# Antibody Fv variants against a Deferribacterales thioredoxin-like protein

A phenylalanine ends the chain of the target, a thioredoxin-like fold domain-containing protein from Deferribacterales, and both domains of an antibody Fv gather around it. Nothing here is measured: all structures and effects on binding are computed.

Target sequence: MVHIEVFYNGNVDRETPDIVENIKYKFGKNVNVKLYDTNETAIPEKYGIINPPVVVIDGKKVIKLSGKDSLEEIVTKAIF

Starting Fv: VH: EVQLVQSGAEVKKPGESLKISCKGSGYTLTGNLIGWVRQMPGKGLEWMGIILPAVDETRYSPSFQGQVTISADKSITTAYLQWSSLKASDTAMYYCARETEGEDDEYELLWGQGTLVTVSS VL: DIVMTQTPLSSPVTLGQPASISCRSSQSLLYYKDTHALSWLQQRPGQPPRLLIYEATNRSSGVPDRFSGSGAGTDFTLKISRVEAEDVGVYYCMQNLQTPYTFGGGTKVEIK

Structure prediction before any mutation:
């Protein structure tokens, strides 16, 4: 099971929550996803200085999201 | 109960094609990883590759890349292993295995019964 | 690729005595918190492989408590506290941290 944290700016980003829900549906138990609005939850400093939306894989790898299809590709690569 | 049922034993000649199957029951293939493993007579286990049917993505061991094709048909909960041109060295037992998270995050690795492939002149 | 080195190749054991099998990986199998992507498989003669231990230490459902897994990082051990006749077979470690998944070479456990 891949553990994913997704950080997004809820003031300007209306798409990322829907993208996350589609990923949860498509991958089922292969993925555990936690979604954080950066206006409510600060990105942990250990992940560096990054502009949302971003994905953190297994608490280690930090990846900037670009476009709605990129999360599926990121999750697929992480499963493998 | 969940089961993986593989297609029956095959006796083939070098140069012939072959497609063997691994059918699941009691679940869908979406959300599961299906792997293929070779065991040559008297030898250990060799991982060949794996498919994630939800996104139709495969990964192969370098030793098998370009040698076989792994595919899946979600509509009938079946994964496949295919050769375009068999060699005598392909004589082996072939297993499929389903990798998934079970109830309460318990890891599961369920094995099919095996398909014996014999390739000889 | 992650290389899995398994010792011994053969483990002849008197009934009721313990057996211990070692597996070493070429890199750490730690993947999330304290979880290691290391499994132990049993293959009885003429049968497909069977999952015994997952995540280095967890017994799969239906596996007797005489089987135990331990280890972390790159060094892992499978122990059988008291070998029974039904334990004859070949044991494999397997990593599923990343593709290609890889197996150890196997350890044959047999009664002497």
């Amino acid at each position: 099971m891949v553990h994913i944290e997704v950080f997004y700016n809820g003031n300007v980003d209306r798409e990322t929550p829907d993208i996350v829900e589609n990923i949860k549906y498509k991958f089922g138990k292969n993925v555990n996803v936690k979604l954080y609005d950066t206006n409510e939850t600060a990105i942990p400093e250990k992940y560096g200085i990054i502009n949302p939306p971003v994905v953190v894989i297994d608490g280690k790898k930090v990846i900037k999201l670009s476009g709605k299809d990129s999360l599926e590709e990121i999750v697929t690569k992480a499963i493998f | 109960e969940v089961q993986l049922v593989q297609s029956g034993a095959e006796v083939k000649k070098p140069g012939e094609s072959l497609k063997i199957s691994c059918k699941g029951s009691g679940y869908t293939l979406t959300g599961n990883l299906i792997g293929w493993v070779r065991q040559m007579p008297g030898k250990g286990l060799e991982w060949m590759g794996i498919i994630l049917p939800a996104v139709d993505e495969t990964r192969y061991s370098p030793s098998f890349q370009g040698q076989v094709t792994i595919s899946a048909d979600k509509s009938i909960t079946t994964a496949y292993l295919q050769w375009s041109s068999l060699k005598a060295s392909d004589t082996a037992m072939y297993y499929c295995a389903r990798e998934t998270e079970g109830e309460d995050d318990e890891y599961e690795l369920l094995w099919g019964q095996g398909t014996l492939v014999t390739v000889s002149s | 690729d992650i290389v899995m080195t398994q010792t011994p190749l053969s483990s002849p054991v008197t009934l009721g005595q313990p057996a211990s099998i070692s597996c070493r990986s070429s890199q750490s199998l730690l993947y999330y918190k304290d979880t290691h992507a290391l499994s132990w498989l049993q293959q009885r003669p003429g049968q497909p492989p069977r999952l015994l231990i997952y995540e280095a230490t967890n017994r799969s459902s239906g596996v007797p408590d005489r089987f135990s897994g331990s280890g972390a990082g790159t060094d892992f051990t499978l122990k059988i506290s008291r070998v029974e006749a039904e334990d004859v077979g070949v044991y494999y470690c397997m990593q599923n941290l990343q593709t290609p998944y890889t197996f150890g070479g196997g350890t044959k456990v047999e009664i002497k």

Numbering runs sequentially along each chain and follows no antibody scheme. Binder residues are marked VH or VL; unmarked residues belong to the target.

At the start, VH Leu33, Ile50, Leu52, Glu57 and Arg59 surround the target's terminal Phe80, together with VL Thr99. CDR-H3 reaches Met1 and Lys29, while CDR-L1 meets Met1, His3 and Asp58. Each mutant is built on and compared with the template, the best design so far.

## 1. VL Tyr31→Phe

With VL Tyr31→Phe, predicted binding is essentially unchanged. The CDR-L1 tyrosine hydrogen-bonds to the Met1 backbone and rests against Asp58. Phenylalanine touches both residues without that bond, suggesting that the hydroxyl adds little. The starting Fv remains the template.

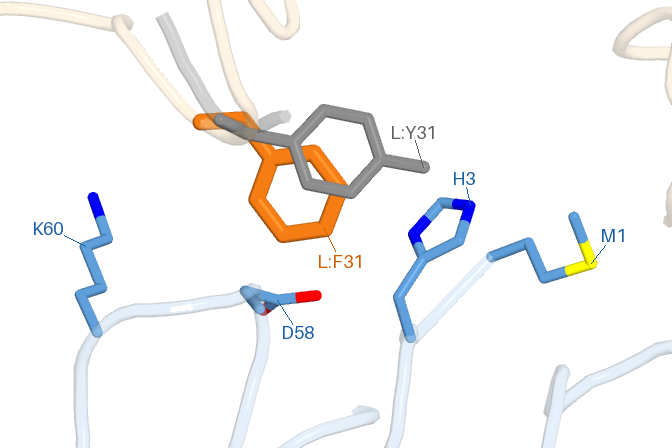
VL Tyr31→Phe, with the old side chain in gray, the new one in orange, and target Met1, His3, Asp58 and Lys60 in blue. Here and below, any dashes link polar atoms that lie close in one sampled model; the text follows the consensus of the predictions, so the two can differ.

## 2. VL Gln98→Leu

VL Gln98→Leu is predicted to impair binding and is dropped. The CDR-L3 glutamine only grazes Phe80, and the mutant cannot be placed reliably on the target, so the contacts do not explain the loss.

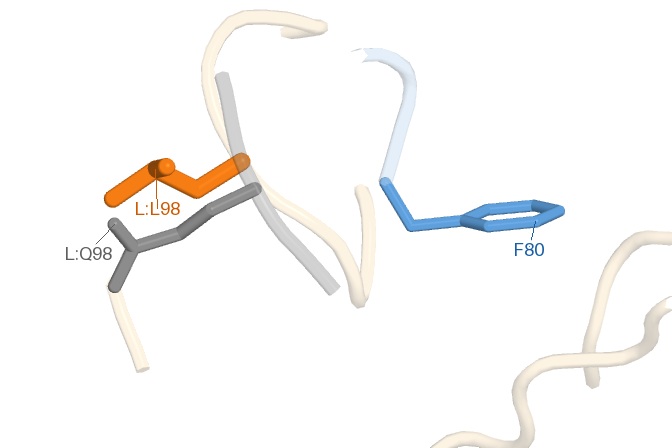
VL Gln98→Leu beside target Phe80.

## 3. VH Gly31→Leu

The VH Gly31→Leu mutant underperforms in silico and is set aside. In the template, this CDR-H1 glycine hydrogen-bonds through its backbone to Asn30; with leucine, the binding geometry is uncertain. A bulky side chain may obstruct that close approach or disfavor the loop's shape.

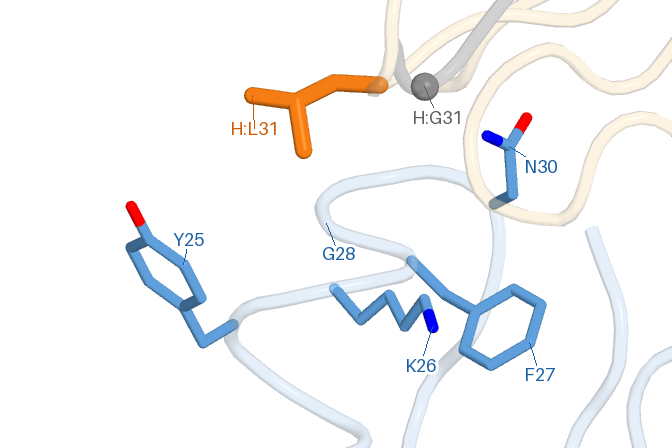
VH Gly31→Leu with target Tyr25, Lys26, Phe27, Gly28 and Asn30.

## 4. VH Arg59→Gly

With VH Arg59→Gly, predicted affinity decreases, and the template stands. The CDR-H2 arginine lies against Phe80. No dependable complex emerges for the mutant, but removing the long side chain plausibly takes away one wall around the aromatic ring.

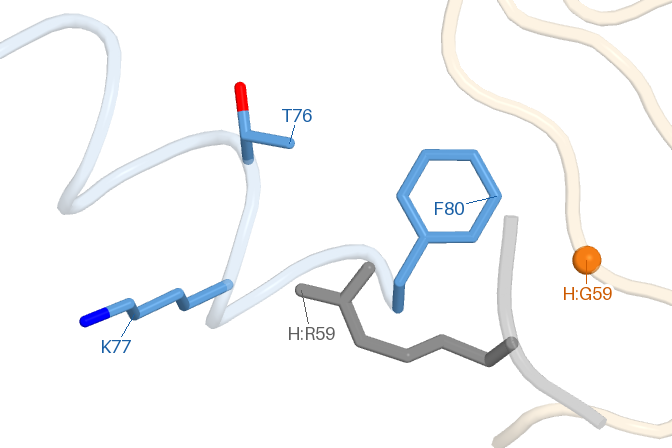
VH Arg59→Gly near target Thr76, Lys77 and Phe80.

## 5. VH Arg59→Ser / VL Thr99→Gly

VH Arg59→Ser / VL Thr99→Gly is predicted to bind far more weakly, and neither substitution is kept. Both original residues contact Phe80, and the CDR-L3 threonine also hydrogen-bonds to its backbone through both main chain and side chain. Shortening them may leave the target's terminus poorly held, although the mutant's placement is uncertain and the two effects cannot be separated.

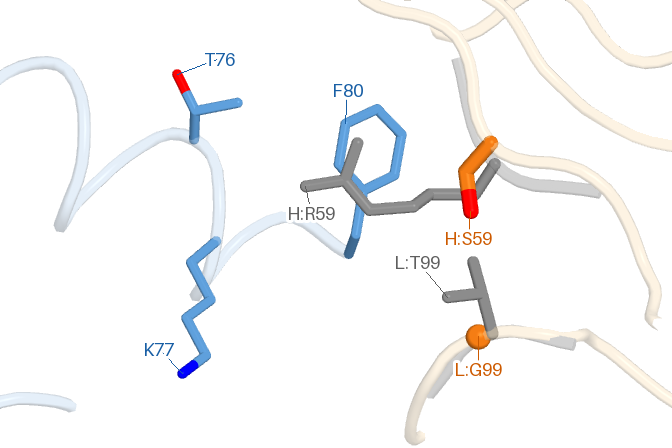
VH Arg59→Ser / VL Thr99→Gly, laid onto the template's pose, with target Thr76, Lys77 and Phe80.

## 6. VL Gln98→Lys

VL Gln98→Lys leaves predicted binding about the same and is not adopted. Lysine, like glutamine, only brushes Phe80. Elsewhere, VH Ala54 meets Lys26 and VH Asp105 meets Met1, without evident benefit. Since lysine is tolerated and leucine is not, this position may prefer a flexible polar side chain.

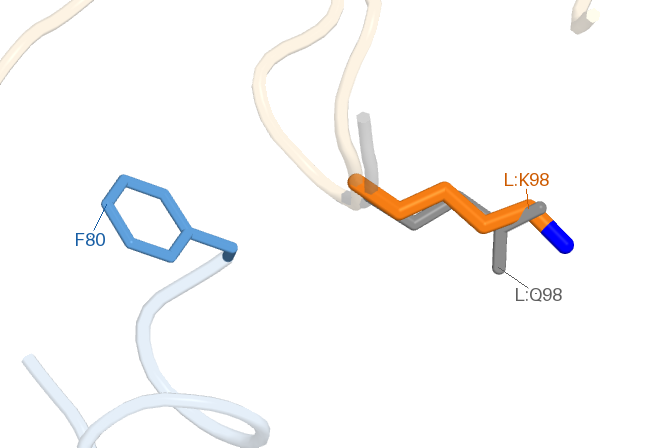
VL Gln98→Lys beside target Phe80.

## 7. VH Val55→Pro / VH Gly102→Thr

For VH Val55→Pro / VH Gly102→Thr, predicted binding is sharply reduced, so the template stays. The CDR-H2 valine sits against the target's helices at Lys26, Phe27, Glu72 and Thr76, whereas the CDR-H3 glycine hardly reaches Lys29. Proline might distort a well-seated loop, but the mutant has no trustworthy bound structure and threonine could also contribute.

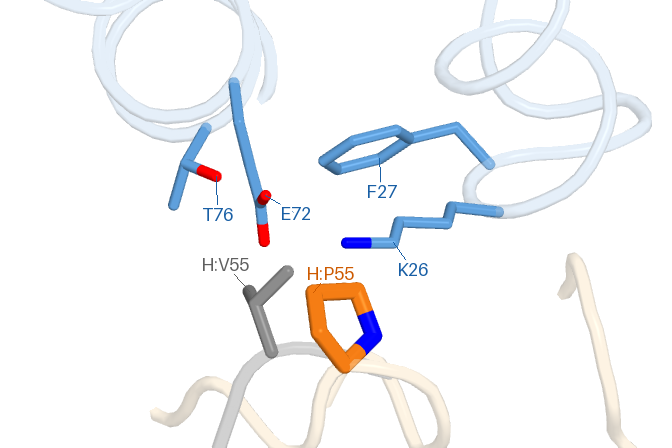
VH Val55→Pro with target Lys26, Phe27, Glu72 and Thr76.

## 8. VL Tyr31→Lys

VL Tyr31→Lys is predicted to bind much more tightly and becomes the template. Lysine gives up tyrosine's hydrogen bond to the Met1 backbone and keeps the contact with Asp58. A positive charge near that carboxylate is the likely advantage, although this model shows no salt bridge. That reading fits the phenylalanine mutant, which loses the same bond, adds no charge and changes little.

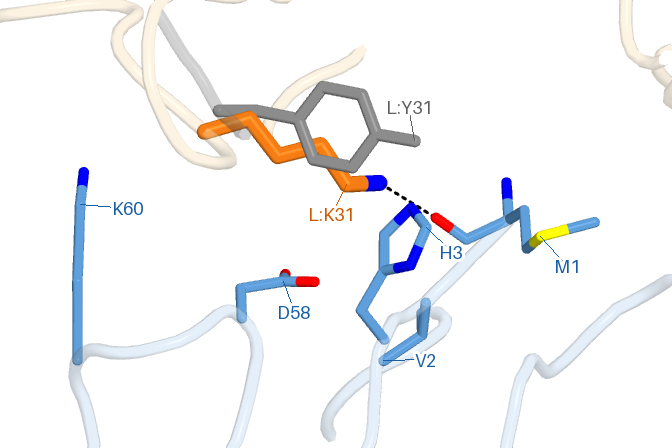
VL Tyr31→Lys among target Met1, Val2, His3, Asp58 and Lys60.

## 9. VH Asn32→Tyr / VH Gly102→Asp

With VH Asn32→Tyr / VH Gly102→Asp, predicted affinity increases, and both substitutions enter the template. The CDR-H1 tyrosine, like the asparagine before it, only skims Asn30. In CDR-H3, the new aspartate hydrogen-bonds through its backbone to Lys29, and VH Asp105 gains a salt bridge to the same lysine. VH Ala54 also picks up Phe27. A more acidic loop may settle better around Lys29, but neither substitution is tested alone.

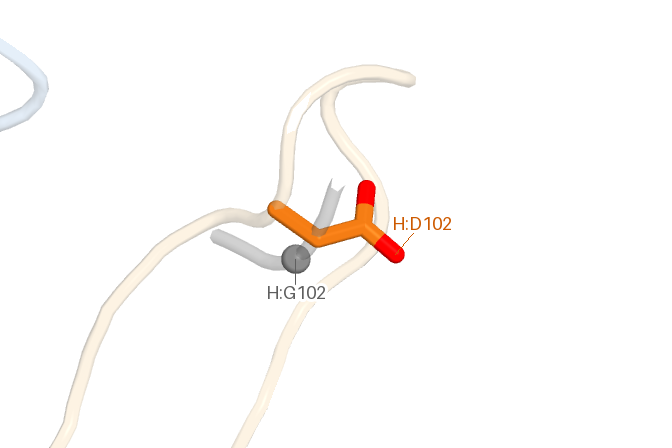
VH Gly102→Asp, with no target residue near enough to be drawn.

## 10. VH Gly31→Met / VH Val55→Asp

VH Gly31→Met / VH Val55→Asp underperforms badly in silico and is discarded. The template's glycine bonds to Asn30, and its valine contacts Lys26, Phe27 and Glu72; the mutant's contacts cannot be assigned with confidence. Methionine may crowd CDR-H1, as suggested for leucine, while aspartate would put a negative charge beside an aromatic ring and a glutamate. Either or both could be responsible.

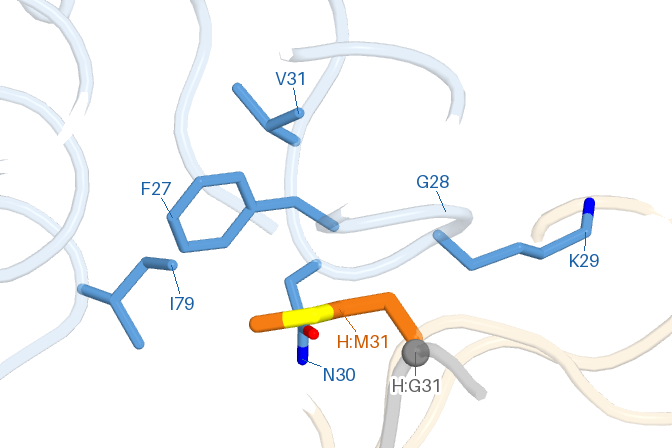
VH Gly31→Met, laid onto the template's pose, with target Phe27, Gly28, Lys29, Asn30, Val31 and Ile79.

## 11. VL Tyr32→Lys

VL Tyr32→Lys is predicted to impair binding severely, so tyrosine stays. Its ring in CDR-L1 lies against His3 and Asp58, whereas lysine makes only glancing contact with His3 and Lys60. Farther away, VH Asp102 and Asp105 lose their bonds to Lys29, and the backbone bond to Asn30 shifts from VH Gly31 to VH Thr30. The ring seems to help seat the whole Fv, a role that a second lysine near Asp58 does not fill.

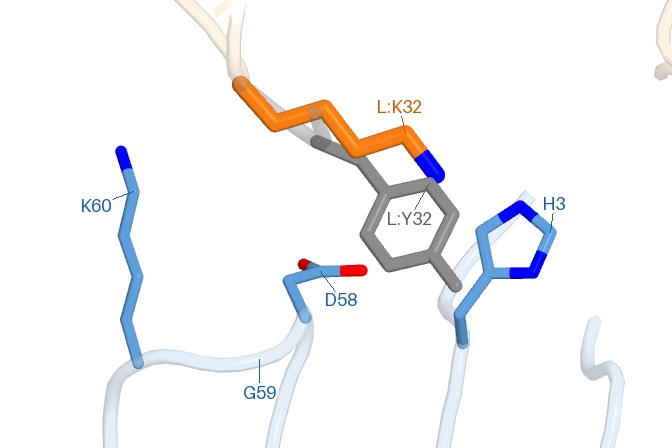
VL Tyr32→Lys with target His3, Asp58, Gly59 and Lys60.

## 12. VH Leu52→Lys

With VH Leu52→Lys, predicted affinity decreases steeply, and the template is retained. This CDR-H2 leucine nestles among Phe27, Ile79 and Phe80. The mutant has no reliable placement, but burying a charge in such a hydrophobic patch is probably costly.

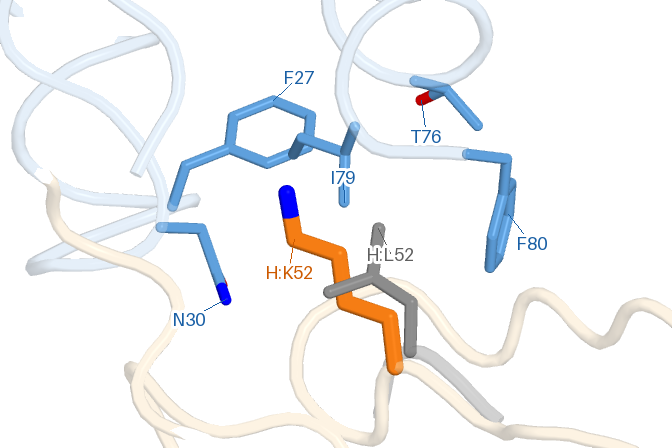
VH Leu52→Lys, laid onto the template's pose, with target Phe27, Asn30, Thr76, Ile79 and Phe80.

## 13. VH Leu33→Gln / VH Ala54→Met

The VH Leu33→Gln / VH Ala54→Met mutant is predicted to bind much more weakly and is not kept. In CDR-H1, glutamine trades leucine's contact with Ile79 for a hydrogen bond to Asn30. In CDR-H2, methionine meets Tyr25 and Lys26 in place of alanine's partner, Phe27.

VH Thr30 and Gly31 now engage Tyr25, while VH Gly31 loses Asn30, VH Glu57 loses Phe80 and VH Glu101 loses Met1. The Fv appears to slip away from the hydrophobic patch, with the new contacts a poor exchange. Which substitution drives this is unresolved.

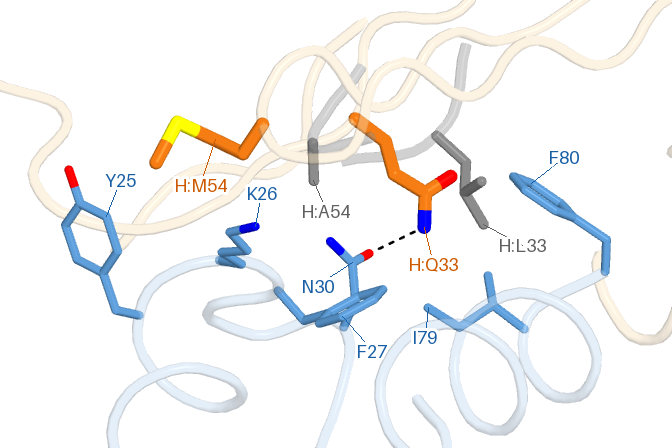
VH Leu33→Gln / VH Ala54→Met with target Tyr25, Lys26, Phe27, Asn30, Ile79 and Phe80.

## 14. VH Glu101→Tyr

VH Glu101→Tyr outperforms the template in silico and replaces it. In the outgoing template, this CDR-H3 glutamate simply rests against Met1. Tyrosine keeps that contact, hydrogen-bonds to the Met1 backbone and also reaches Lys29, although VH Ala54 loses Phe27. The ring plausibly offers a broader surface to the methionine and to the lysine's hydrocarbon stem, while its hydroxyl serves the backbone.

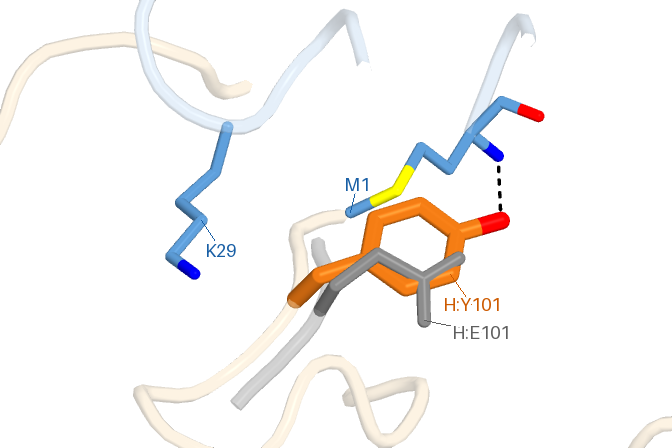
VH Glu101→Tyr with target Met1 and Lys29.

## 15. VL Leu30→Asp

After VL Leu30→Asp, predicted affinity is much the same, and leucine is retained. Either residue at this CDR-L1 position scarcely reaches Lys60, so the added negative charge is probably too peripheral to matter.

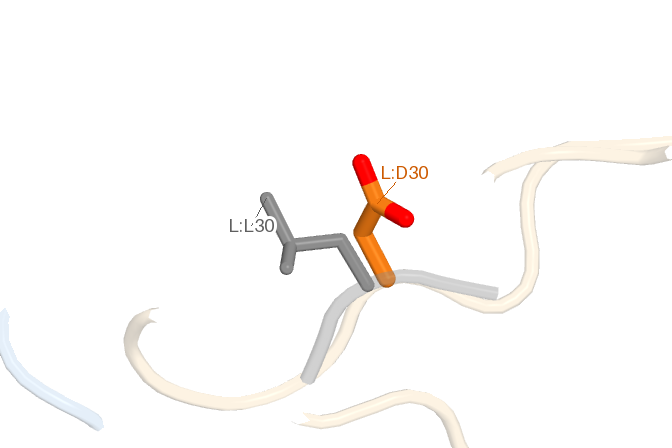
VL Leu30→Asp, with no target residue close enough to appear.

## 16. VH Asp105→Tyr

With VH Asp105→Tyr, predicted binding is reduced, so aspartate stays. This CDR-H3 residue touches Met1 and forms a salt bridge with Lys29. Tyrosine contacts both but cannot pair with the charge. VL Lys31 also loses a backbone hydrogen bond to Lys60 present in the template, while VH Leu33 gains contact with Phe80. Charge pairing seems to be worth more here than aromatic surface.

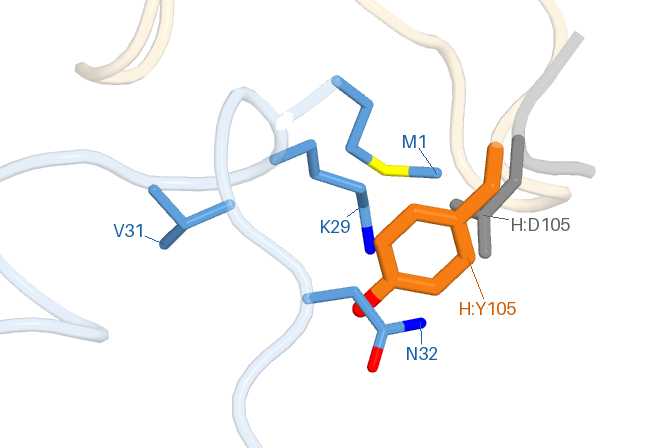
VH Asp105→Tyr near target Met1, Lys29, Val31 and Asn32.

## 17. VH Arg59→Trp

VH Arg59→Trp is predicted to bind far more weakly and is rejected. Arginine flanks Phe80, and the tryptophan mutant yields no convincing complex. Given that glycine also underperforms, the position may need a long, flexible side chain that covers the ring without crowding it. Loss of the positive charge could matter as well.

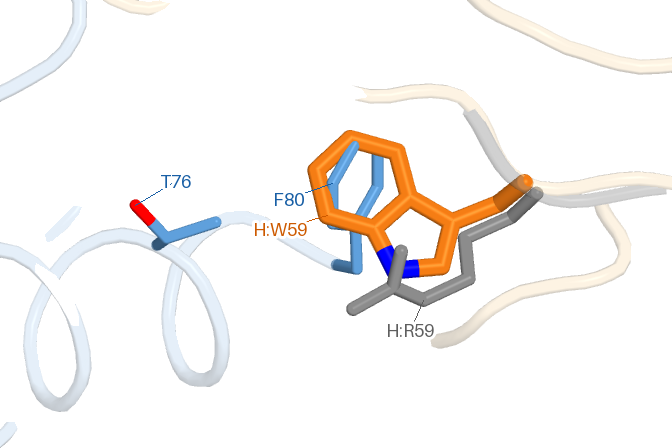
VH Arg59→Trp, laid onto the template's pose, with target Thr76 and Phe80.

## The resulting Fv

The best design overall is mutant 14, which carries VH Asn32→Tyr / VH Glu101→Tyr / VH Gly102→Asp / VL Tyr31→Lys. It is predicted to bind much more tightly than the starting Fv. Its interface is modelled with confidence and includes a salt bridge between VL Lys31 and Asp58.

Final Fv: VH: EVQLVQSGAEVKKPGESLKISCKGSGYTLTGYLIGWVRQMPGKGLEWMGIILPAVDETRYSPSFQGQVTISADKSITTAYLQWSSLKASDTAMYYCARETYDEDDEYELLWGQGTLVTVSS VL: DIVMTQTPLSSPVTLGQPASISCRSSQSLLKYKDTHALSWLQQRPGQPPRLLIYEATNRSSGVPDRFSGSGAGTDFTLKISRVEAEDVGVYYCMQNLQTPYTFGGGTKVEIK

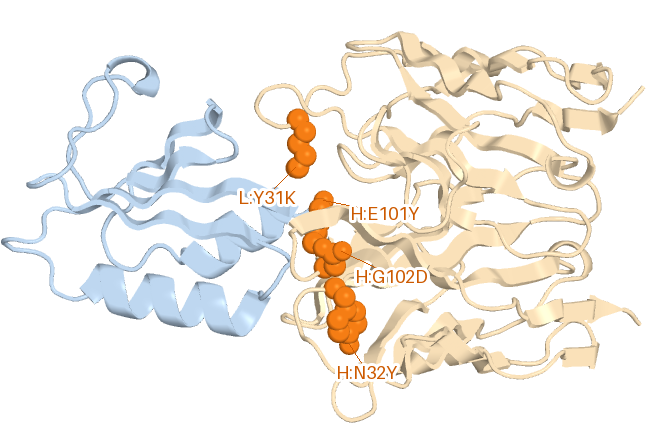
The whole final complex, with the target in pale blue, the Fv in pale orange and the side chains that differ from the start as orange spheres.

## What this target wants from a binder

The predictions favor a close-fitting, largely aliphatic surface over Phe27, Ile79 and Phe80, supplied by VH Leu33, Ile50, Leu52 and Val55. The long side chains of VH Glu57 and Arg59 flank the terminal ring, and VL Thr99 hydrogen-bonds to that residue's backbone.

Around this core, they favor complementary charges with aromatic neighbors. VL Lys31 pairs with Asp58 while VL Tyr32 covers His3 and Asp58. In CDR-H3, VH Asp105 and the backbone of VH Asp102 hold Lys29, while VH Tyr101 spans Met1 and Lys29. These roles depend on position: lysine at VL 32 and tyrosine at VH 105 both reduce predicted binding.

The models disfavor a positive charge at VH 52, glycine or tryptophan at VH 59, bulk at VH 31 and leucine at VL 98. On the weaker evidence of paired substitutions, they also argue against proline or aspartate at VH 55, glutamine at VH 33 and glycine at VL 99.